Q: The target is a DUF1801 domain-containing protein from Desulfotomaculum sp., with this sequence: MYTKLIIDTLETLNTFDQIVVQIDQISSELRGRYMIFKARVLLLDGTNLRIYRAWKDGLEVVYNYYWLDQNNQLIIGWDNSHEVKGISTSPHHKHMGKQNIRVASDEITLANILNVIRDKILKS

The starting antibody Fv, its heavy (HC) and light (LC) chains each numbered sequentially, is: VH: EVQLVESGGGLVQPDGSLRLSCAVSGYSIDDSALWNWIRQTPGKGLEWVASVRSRRPPAYNPSVKGRITISRDGSKNTFYLQMNSLRAEDTAVYYCAKSTGGFVSGRFDVWGQGTLVTVSS VL: DIQLTQSPSSLSASVGDRVTITCRASKSNSSDLRFFLNWYQQKPGRAPKLLIYAADLLQSGVPSRFSGSGSGTDFTLTISSLQPEDFATYYCQQYNYPKFTFGQGTKVEIK

Co-folded model of the target and the binder:
């Protein structure tokens, strides 16, 4: 059951092999009724994407997708792990730049987030 | 439906050369999959030989050290195994196989039926 | 490099028996190996057929009597009630980019 959800995550990453160089630090852990998945994605430009996903009873309840530069400083972070006052998509929001500024985001799927990253990498 | 068909097997003298072909239908070899050669002998069982995909260098089993080259031709939707300096231990059934892209379980989900290569004097 | 050792190398069983085959990896890496551990069935004169991928996911079209489990370095293929068509050789296989490794196989024979 949870294995399929994790494999689907990896399959999504595989469809972005134009920018995905390697995936490592893949782990999963069952904590009570929660399945937790983590991975590090190395990208073509030397940046990396840190993935955290959690499911409860097969339903996604938490995601964190943090795009980091070569010094592991935040470029853009997407998550739903806490409420953000005044953002219409709360709990869905993203973090912008080194100031960690939180803004509304409709980029709530891994594929949408990867499209954003791919467009930014290939535009440079 | 994805199908793989090997050809080019047969009897070869020691130190000879042979080129195997794998014709692919129902999927473009330029898409995001790995294209593989796997061989099987009674003594060693199943042994991965080489893999190729678009946008990445080929990968090889160390056991075939510079004697074997995998390549592909997108215009023919076909990939190849060039084998040189053949030895008795290269006698095997050679399968071509598709694996899902390089970051998913590494499963061989589609196989050809195999082609026999026999190296004899 | 990761080596896979299957146990047993062969077994004899009757139709209806529960069959268990193990696959042990020589080491783990920084990533969880179970997502890259797959099982195949092979009958004489035929290509291998994928049964289980990512340790426990059933391939489309494979009967539900086949199941897989395991984590870390120890993995198991189970046939809950052996059928006449299940007498074959079974292989585990792992992927550690860019290399693939197979276990030596387990032959399941009629008792």
């Amino acid at each position: 059951m949870y294995t399929k959800l994790i494999i689907d995550t990896l399959e999504t990453l595989n469809t972005f092999d134009q920018i995905v160089v390697q995936i490592d630090q893949i782990s999963s852990e069952l904590r009570g009724r929660y399945m937790i998945f983590k991975a590090r994605v190395l990208l073509l430009d030397g940046t990396n994407l840190r993935i955290y996903r959690a499911w409860k009873d097969g339903l996604e309840v938490v995601y964190n997708y943090y795009w980091l530069d070569q010094n592991n400083q935040l470029i853009i972070g997407w998550d739903n792990s806490h409420e953000v006052k005044g953002i219409s998509t709360s709990p869905h929001h993203k973090h912008m730049g080194k100031q960690n500024i939180r803004v509304a985001s409709d980029e709530i799927t891994l594929a949408n987030i990867l499209n954003v990253i791919r467009d930014k990498i290939l535009k440079s | 439906e994805v199908q793989l068909v090997e050809s080019g097997g047969g009897l070869v003298q020691p130190d000879g050369s042979l080129r195997l072909s794998c014709a692919v239908s129902g999927y473009s070899i330029d898409d995001s999959a790995l294209w593989n050669w796997i061989r099987q002998t009674p003594g060693k069982g199943l042994e991965w030989v080489a893999s190729v995909r678009s946008r990445r260098p080929p990968a090889y089993n160390p056991s075939v050290k510079g004697r074997i080259t995998i390549s592909r031709d997108g215009s023919k939707n076909t990939f190849y195994l060039q084998m040189n300096s053949l030895r008795a231990e290269d006698t095997a059934v050679y399968y071509c196989a598709k694996s899902t892209g390089g970051f998913v379980s590494g499963r061989f989900d589609v196989w050809g039926q195999g082609t026999l290569v026999t190296v004899s004097s | 490099d990761i080596q896979l050792t299957q146990s047993p190398s062969s077994l004899s069983a009757s139709v209806g028996d529960r069959v268990t085959i193990t696959c042990r990896a020589s080491k783990s890496n920084s990533s969880d190996l179970r997502f890259f551990l797959n099982w195949y069935q092979q009958k004489p004169g035929r290509a291998p057929k994928l049964l289980i991928y990512a340790a426990d996911l059933l391939q489309s079209g494979v009967p539900s009597r086949f199941s897989g489990s395991g984590s870390g370095t120890d993995f198991t293929l189970t046939i809950s009630s052996l059928q006449p068509e299940d007498f074959a050789t079974y292989y585990c296989q792992q992927y550690n980019y860019p290399k693939f490794t197979f276990g030596q196989g387990t032959k399941v024979e009629i008792k």

A: All structures and outcomes here are computed predictions rather than measurements, and real binding may differ.

Q: What does the first trial, HC R56I+G101S, do?

A: HC R56 hydrogen-bonds to the backbone of target D17 and V20, while HC G101 grazes target N14. The pair is predicted to be harmful, so the starting design remains the template. Serine adds hydrogen bonds to target N14 and D17, but isoleucine cannot replace arginine's, which may be the greater loss.

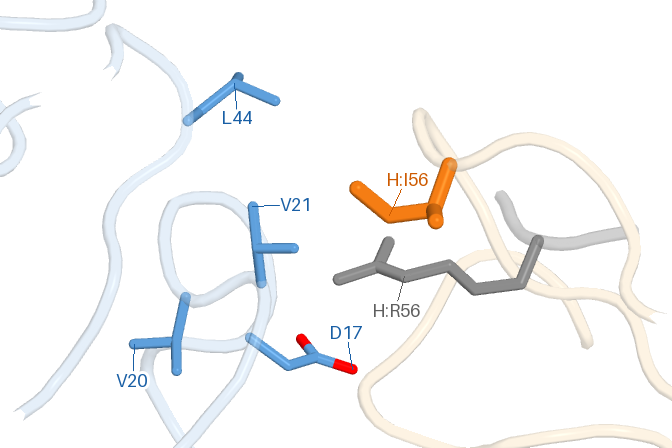
HC R56I near target D17, V20 and V21, with the old side chain gray, the new one orange and target residues blue. Each close-up shows one of several predicted models, with close polar atoms joined by dashes; only those that persist from model to model count as bonds in the text.

Q: What about LC S30R+L57R?

A: LC S30 brushes target Q25 and I26, and LC L57 rests against target T3, K4 and I7. These swaps are predicted to be very harmful. Of leucine's contacts, LC R57 keeps only I7. A charged side chain may suit this helix poorly, though either swap could be responsible.

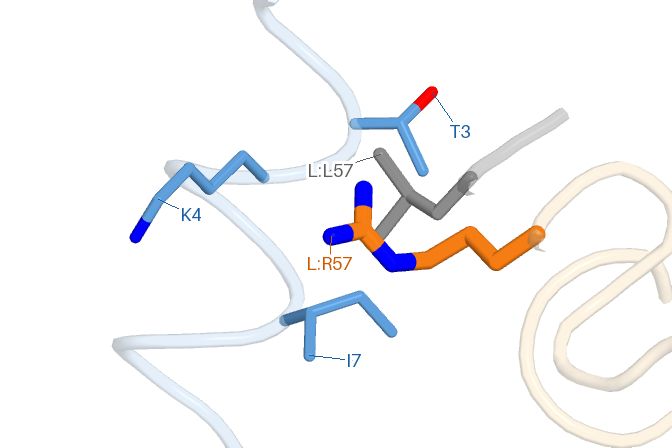
LC L57R beside target T3, K4 and I7.

Q: And LC F35I+F36E?

A: LC F35 covers target T3, I6, I7, I26 and S28, and LC F36 also meets I26. The prediction is a very harmful change. Isoleucine retains only target I7, and glutamate finds no stable partner, probably leaving this largely hydrophobic patch poorly covered.

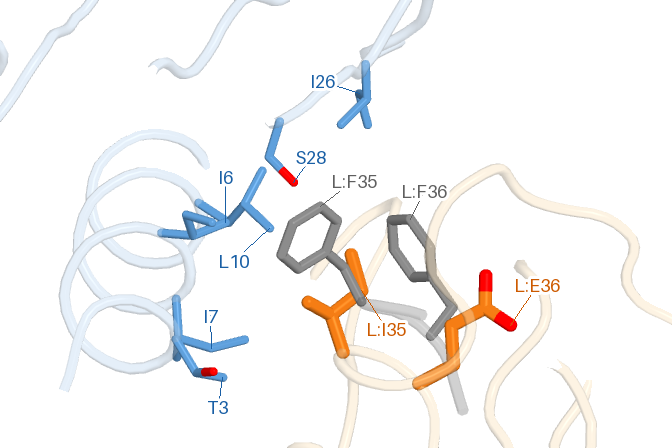
LC F35I+F36E with target T3, I6, I7, I26 and S28.

Q: How does LC F35M fare alone?

A: It replaces the same ring, which spans the target's helix and the I26 region, and is predicted to be harmful. Methionine keeps target T3, I6 and I7 but loses I26 and S28. Hydrophobicity alone seems insufficient, and bridging both surfaces may take a broad ring.

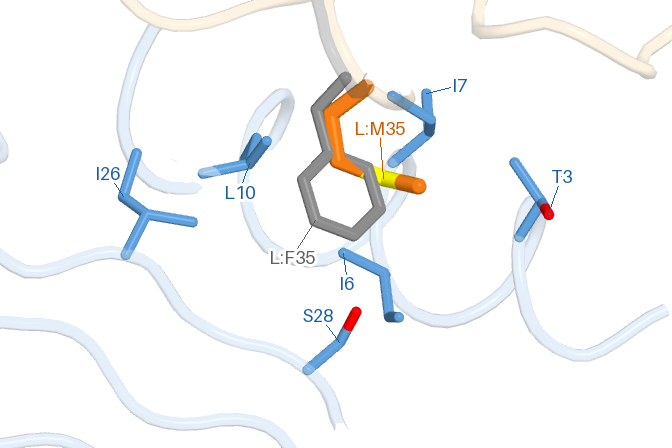
LC F35M among target T3, I6, I7, I26 and S28.

Q: What happens with HC R107H?

A: HC R107 forms a salt bridge with target E11. The swap is predicted to be harmless, with no real gain, so the template stays. Histidine makes no lasting contact, suggesting that this bridge contributes little.

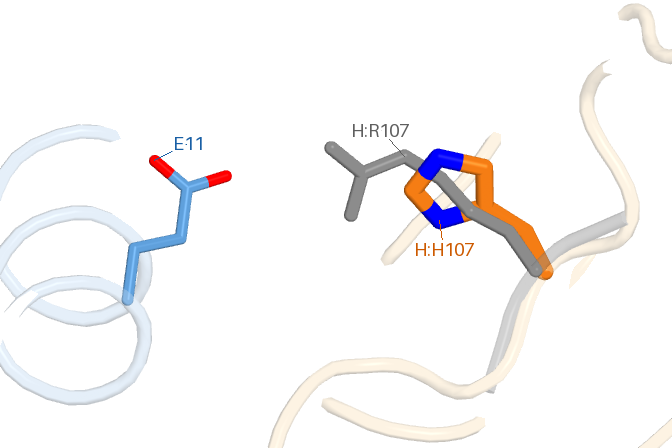
HC R107H and target E11.

Q: What about HC F103Y + LC R34L?

A: HC F103 nestles among target N14, D17 and V20 through I23, its backbone bonding to N14. LC R34 skims target T3 and S28. Together the swaps are predicted to be very harmful. Tyrosine bonds to the target V20 backbone but packs against only D17 and V20, while leucine grazes T3. Accommodating the hydroxyl may displace the ring, although that swap is not isolated.

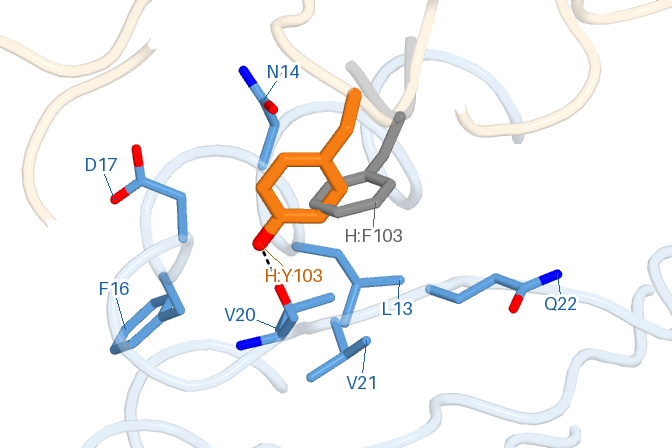
HC F103Y among target N14, D17, V20, V21 and Q22.

Q: And LC N29I?

A: LC N29 has no persistent contact with the target. Replacing it is predicted to be harmful. Isoleucine has none either, and HC S32 even gains a hydrogen bond to target D17, so the contacts do not explain this result.

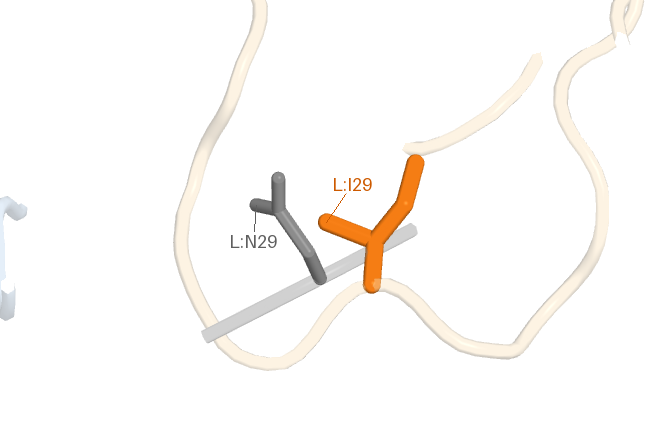
LC N29I, with no target residue close enough to draw.

Q: What does LC R34N+Y53K do?

A: LC R34 lightly contacts target T3 and S28, as framework residue LC Y53 does target K4 and I7. This trial is predicted to be very harmful. Neither replacement engages the target, and despite some gains elsewhere, LC F35 loses target T3 and HC F103 loses target I23. The original residues may help position the interface.

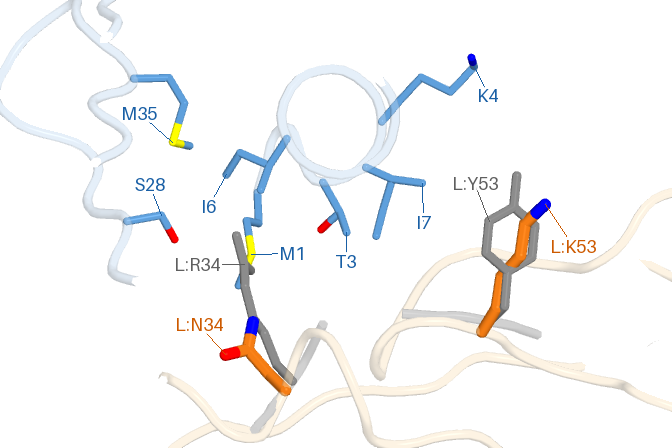
LC R34N+Y53K near target T3, K4, I7 and S28.

Q: How about LC F36I?

A: LC F36 lies against target I26. A harmful effect is predicted. Isoleucine loses that contact, HC F103 loses packing against target N14, and HC V104 against E11 and N14. The trial containing LC F36E shows the same losses, so this ring may also help seat the heavy-chain loop.

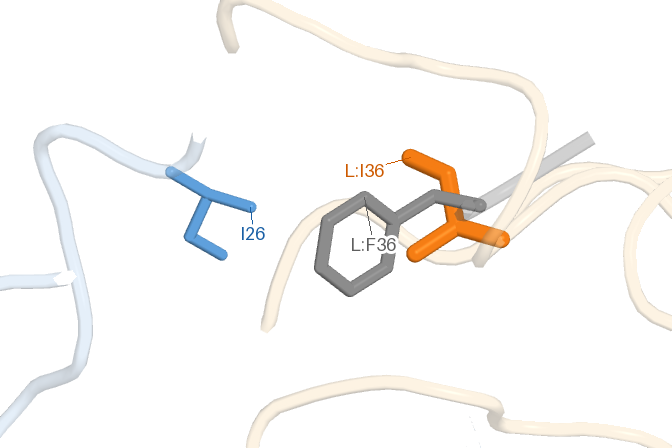
LC F36I beside target I26.

Q: What comes of HC S32R?

A: HC S32 only just reaches target N14 and D17. The swap is predicted to be helpful and enters the template. Arginine packs against target T15, its length probably extending the interface along the helix.

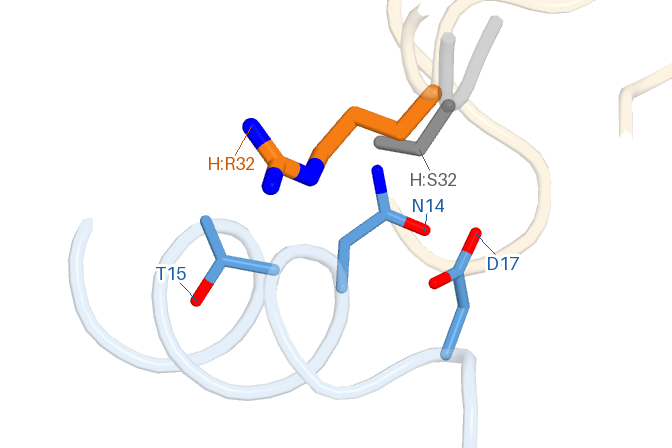
HC S32R with target N14, T15 and D17.

Q: And LC S31N?

A: LC S31 hydrogen-bonds to the backbone of target Q25 and I26 and leans on I26. Asparagine is predicted to be helpful and is carried forward. It preserves those contacts, adds a bond to the target I23 backbone and packs against D24. Its amide both donates and accepts hydrogen bonds, which likely suits this exposed backbone.

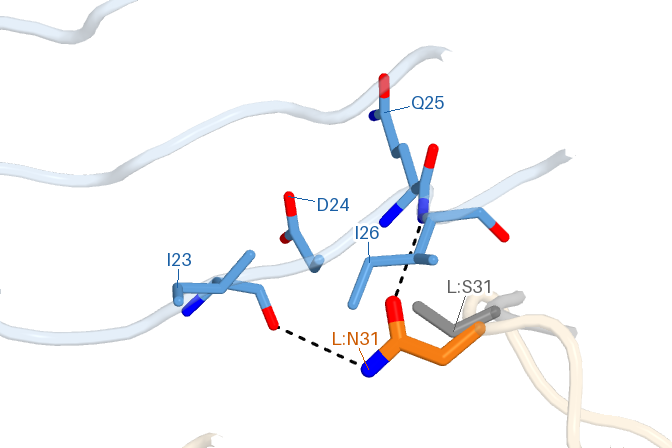
LC S31N along target I23 through I26.

Q: What if that position then takes LC N31V?

A: The asparagine bonds to the backbone of target I23, Q25 and I26. Exchanging it is predicted to be harmful. Valine still packs against target D24 and I26, but its side chain cannot hydrogen-bond, which points to polar contacts as asparagine's advantage.

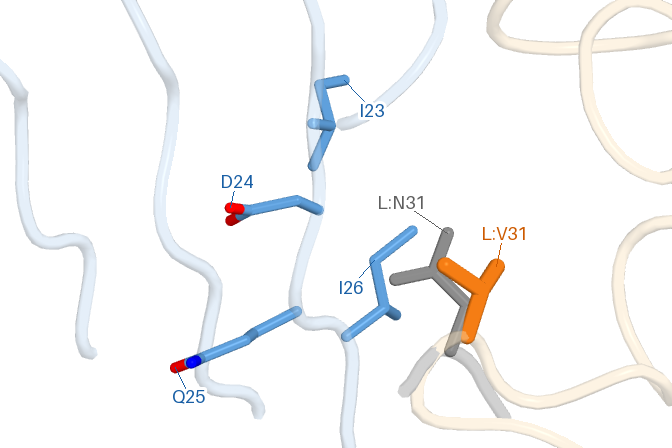
LC N31V along target I23 through I26.

Q: How does LC D56Y fare?

A: LC D56 both touches and hydrogen-bonds to target T3. Tyrosine here is predicted to be harmful. The packing survives but the bond goes, suggesting that the short carboxylate is better placed to engage threonine.

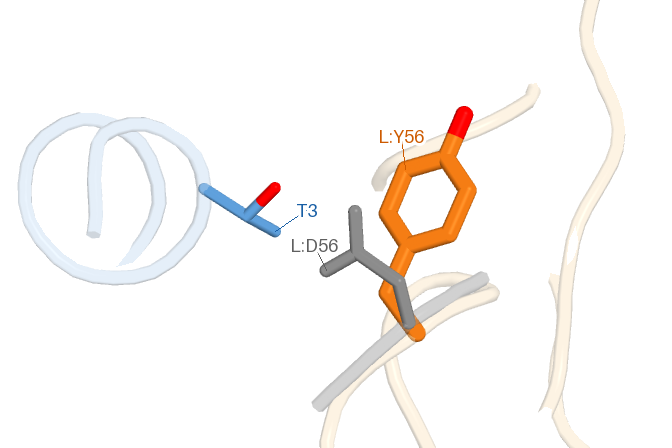
LC D56Y beside target T3.

Q: What about LC N31K+D56S?

A: LC N31 follows the target backbone from I23 to I26, and LC D56 bonds to target T3. The combination is predicted to be very harmful. Lysine keeps the bond to target I23 but loses those to Q25 and I26, and serine scarcely reaches T3. Losing polar contacts at both sites probably adds up.

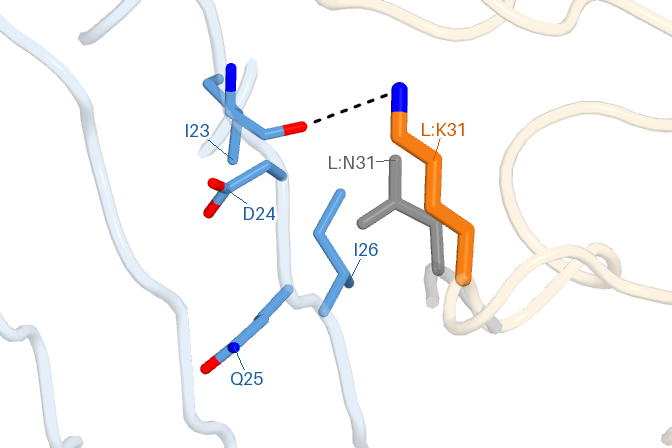
LC N31K along target I23 through I26.

Q: And HC R53K + LC D32W?

A: HC R53 forms a salt bridge with target D17, while LC D32 packs against target I26 and pairs with it backbone to backbone. These swaps are predicted to be very harmful. Lysine keeps its bridge, though HC R32 loses one to D17. Tryptophan keeps the packing without the backbone bond. Its bulk may distort the loop, but the two effects cannot be separated.

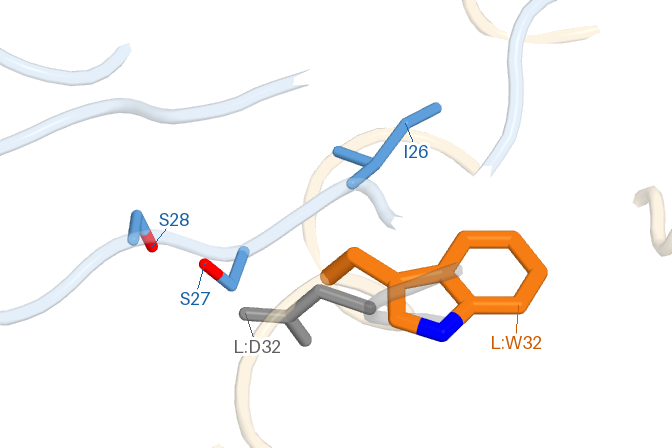
LC D32W near target I26, S27 and S28.

Q: What does HC G102N + LC R34K do?

A: In the template, HC G102 grazes target N14 and LC R34 hydrogen-bonds to target S28. The pair is predicted to be helpful, and both swaps are kept. The HC N102 backbone bonds to target N14, and LC K34 packs against and bonds to target T3. HC R56 also gains a bond to the target V21 backbone. Either swap could underlie the improvement.

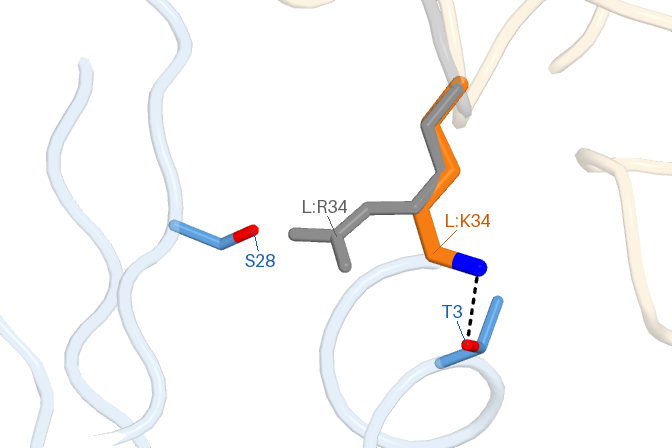
LC R34K with target T3 and S28.

Q: Which design is best overall?

A: The one carrying HC S32R+G102N and LC S31N+R34K, predicted to be far better than the start: VH: EVQLVESGGGLVQPDGSLRLSCAVSGYSIDDRALWNWIRQTPGKGLEWVASVRSRRPPAYNPSVKGRITISRDGSKNTFYLQMNSLRAEDTAVYYCAKSTGNFVSGRFDVWGQGTLVTVSS VL: DIQLTQSPSSLSASVGDRVTITCRASKSNSNDLKFFLNWYQQKPGRAPKLLIYAADLLQSGVPSRFSGSGSGTDFTLTISSLQPEDFATYYCQQYNYPKFTFGQGTKVEIK

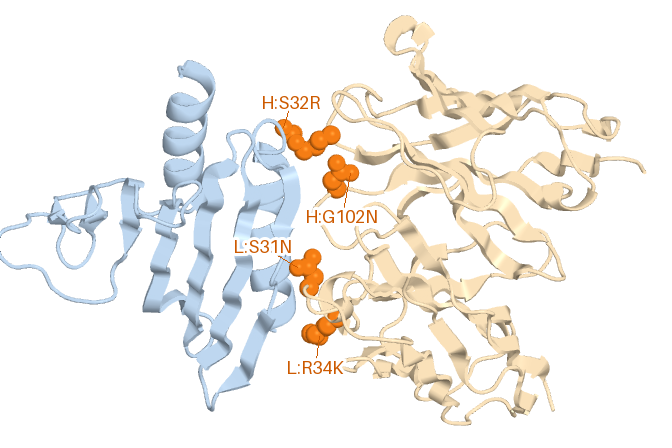
The final complex, with the target pale blue, the binder pale orange and changed side chains as orange spheres.

Q: What does this target want from a binder?

A: The predictions favor phenylalanines at LC 35 and 36, covering the patch around target I6, I7 and I26, and probably at HC 103, between target N14 and the V21 to I23 strand. Leucine at LC 57 adds packing along the helix.

Around these, they favor hydrogen bonds to the target's backbone, from asparagine at LC 31, arginines at HC 32 and 56, and the main chain of LC D32. Aspartate at LC 56 suits target T3, and HC R53 pairs with target D17. LC K34 and HC N102 are supported only as a pair, while the HC R107 salt bridge appears dispensable.

They argue against trading the light-chain rings for aliphatic or charged side chains, and against replacing hydrogen-bonding residues with ones that merely pack. Even positions with little or no target contact, such as LC 29, should not be assumed free to change.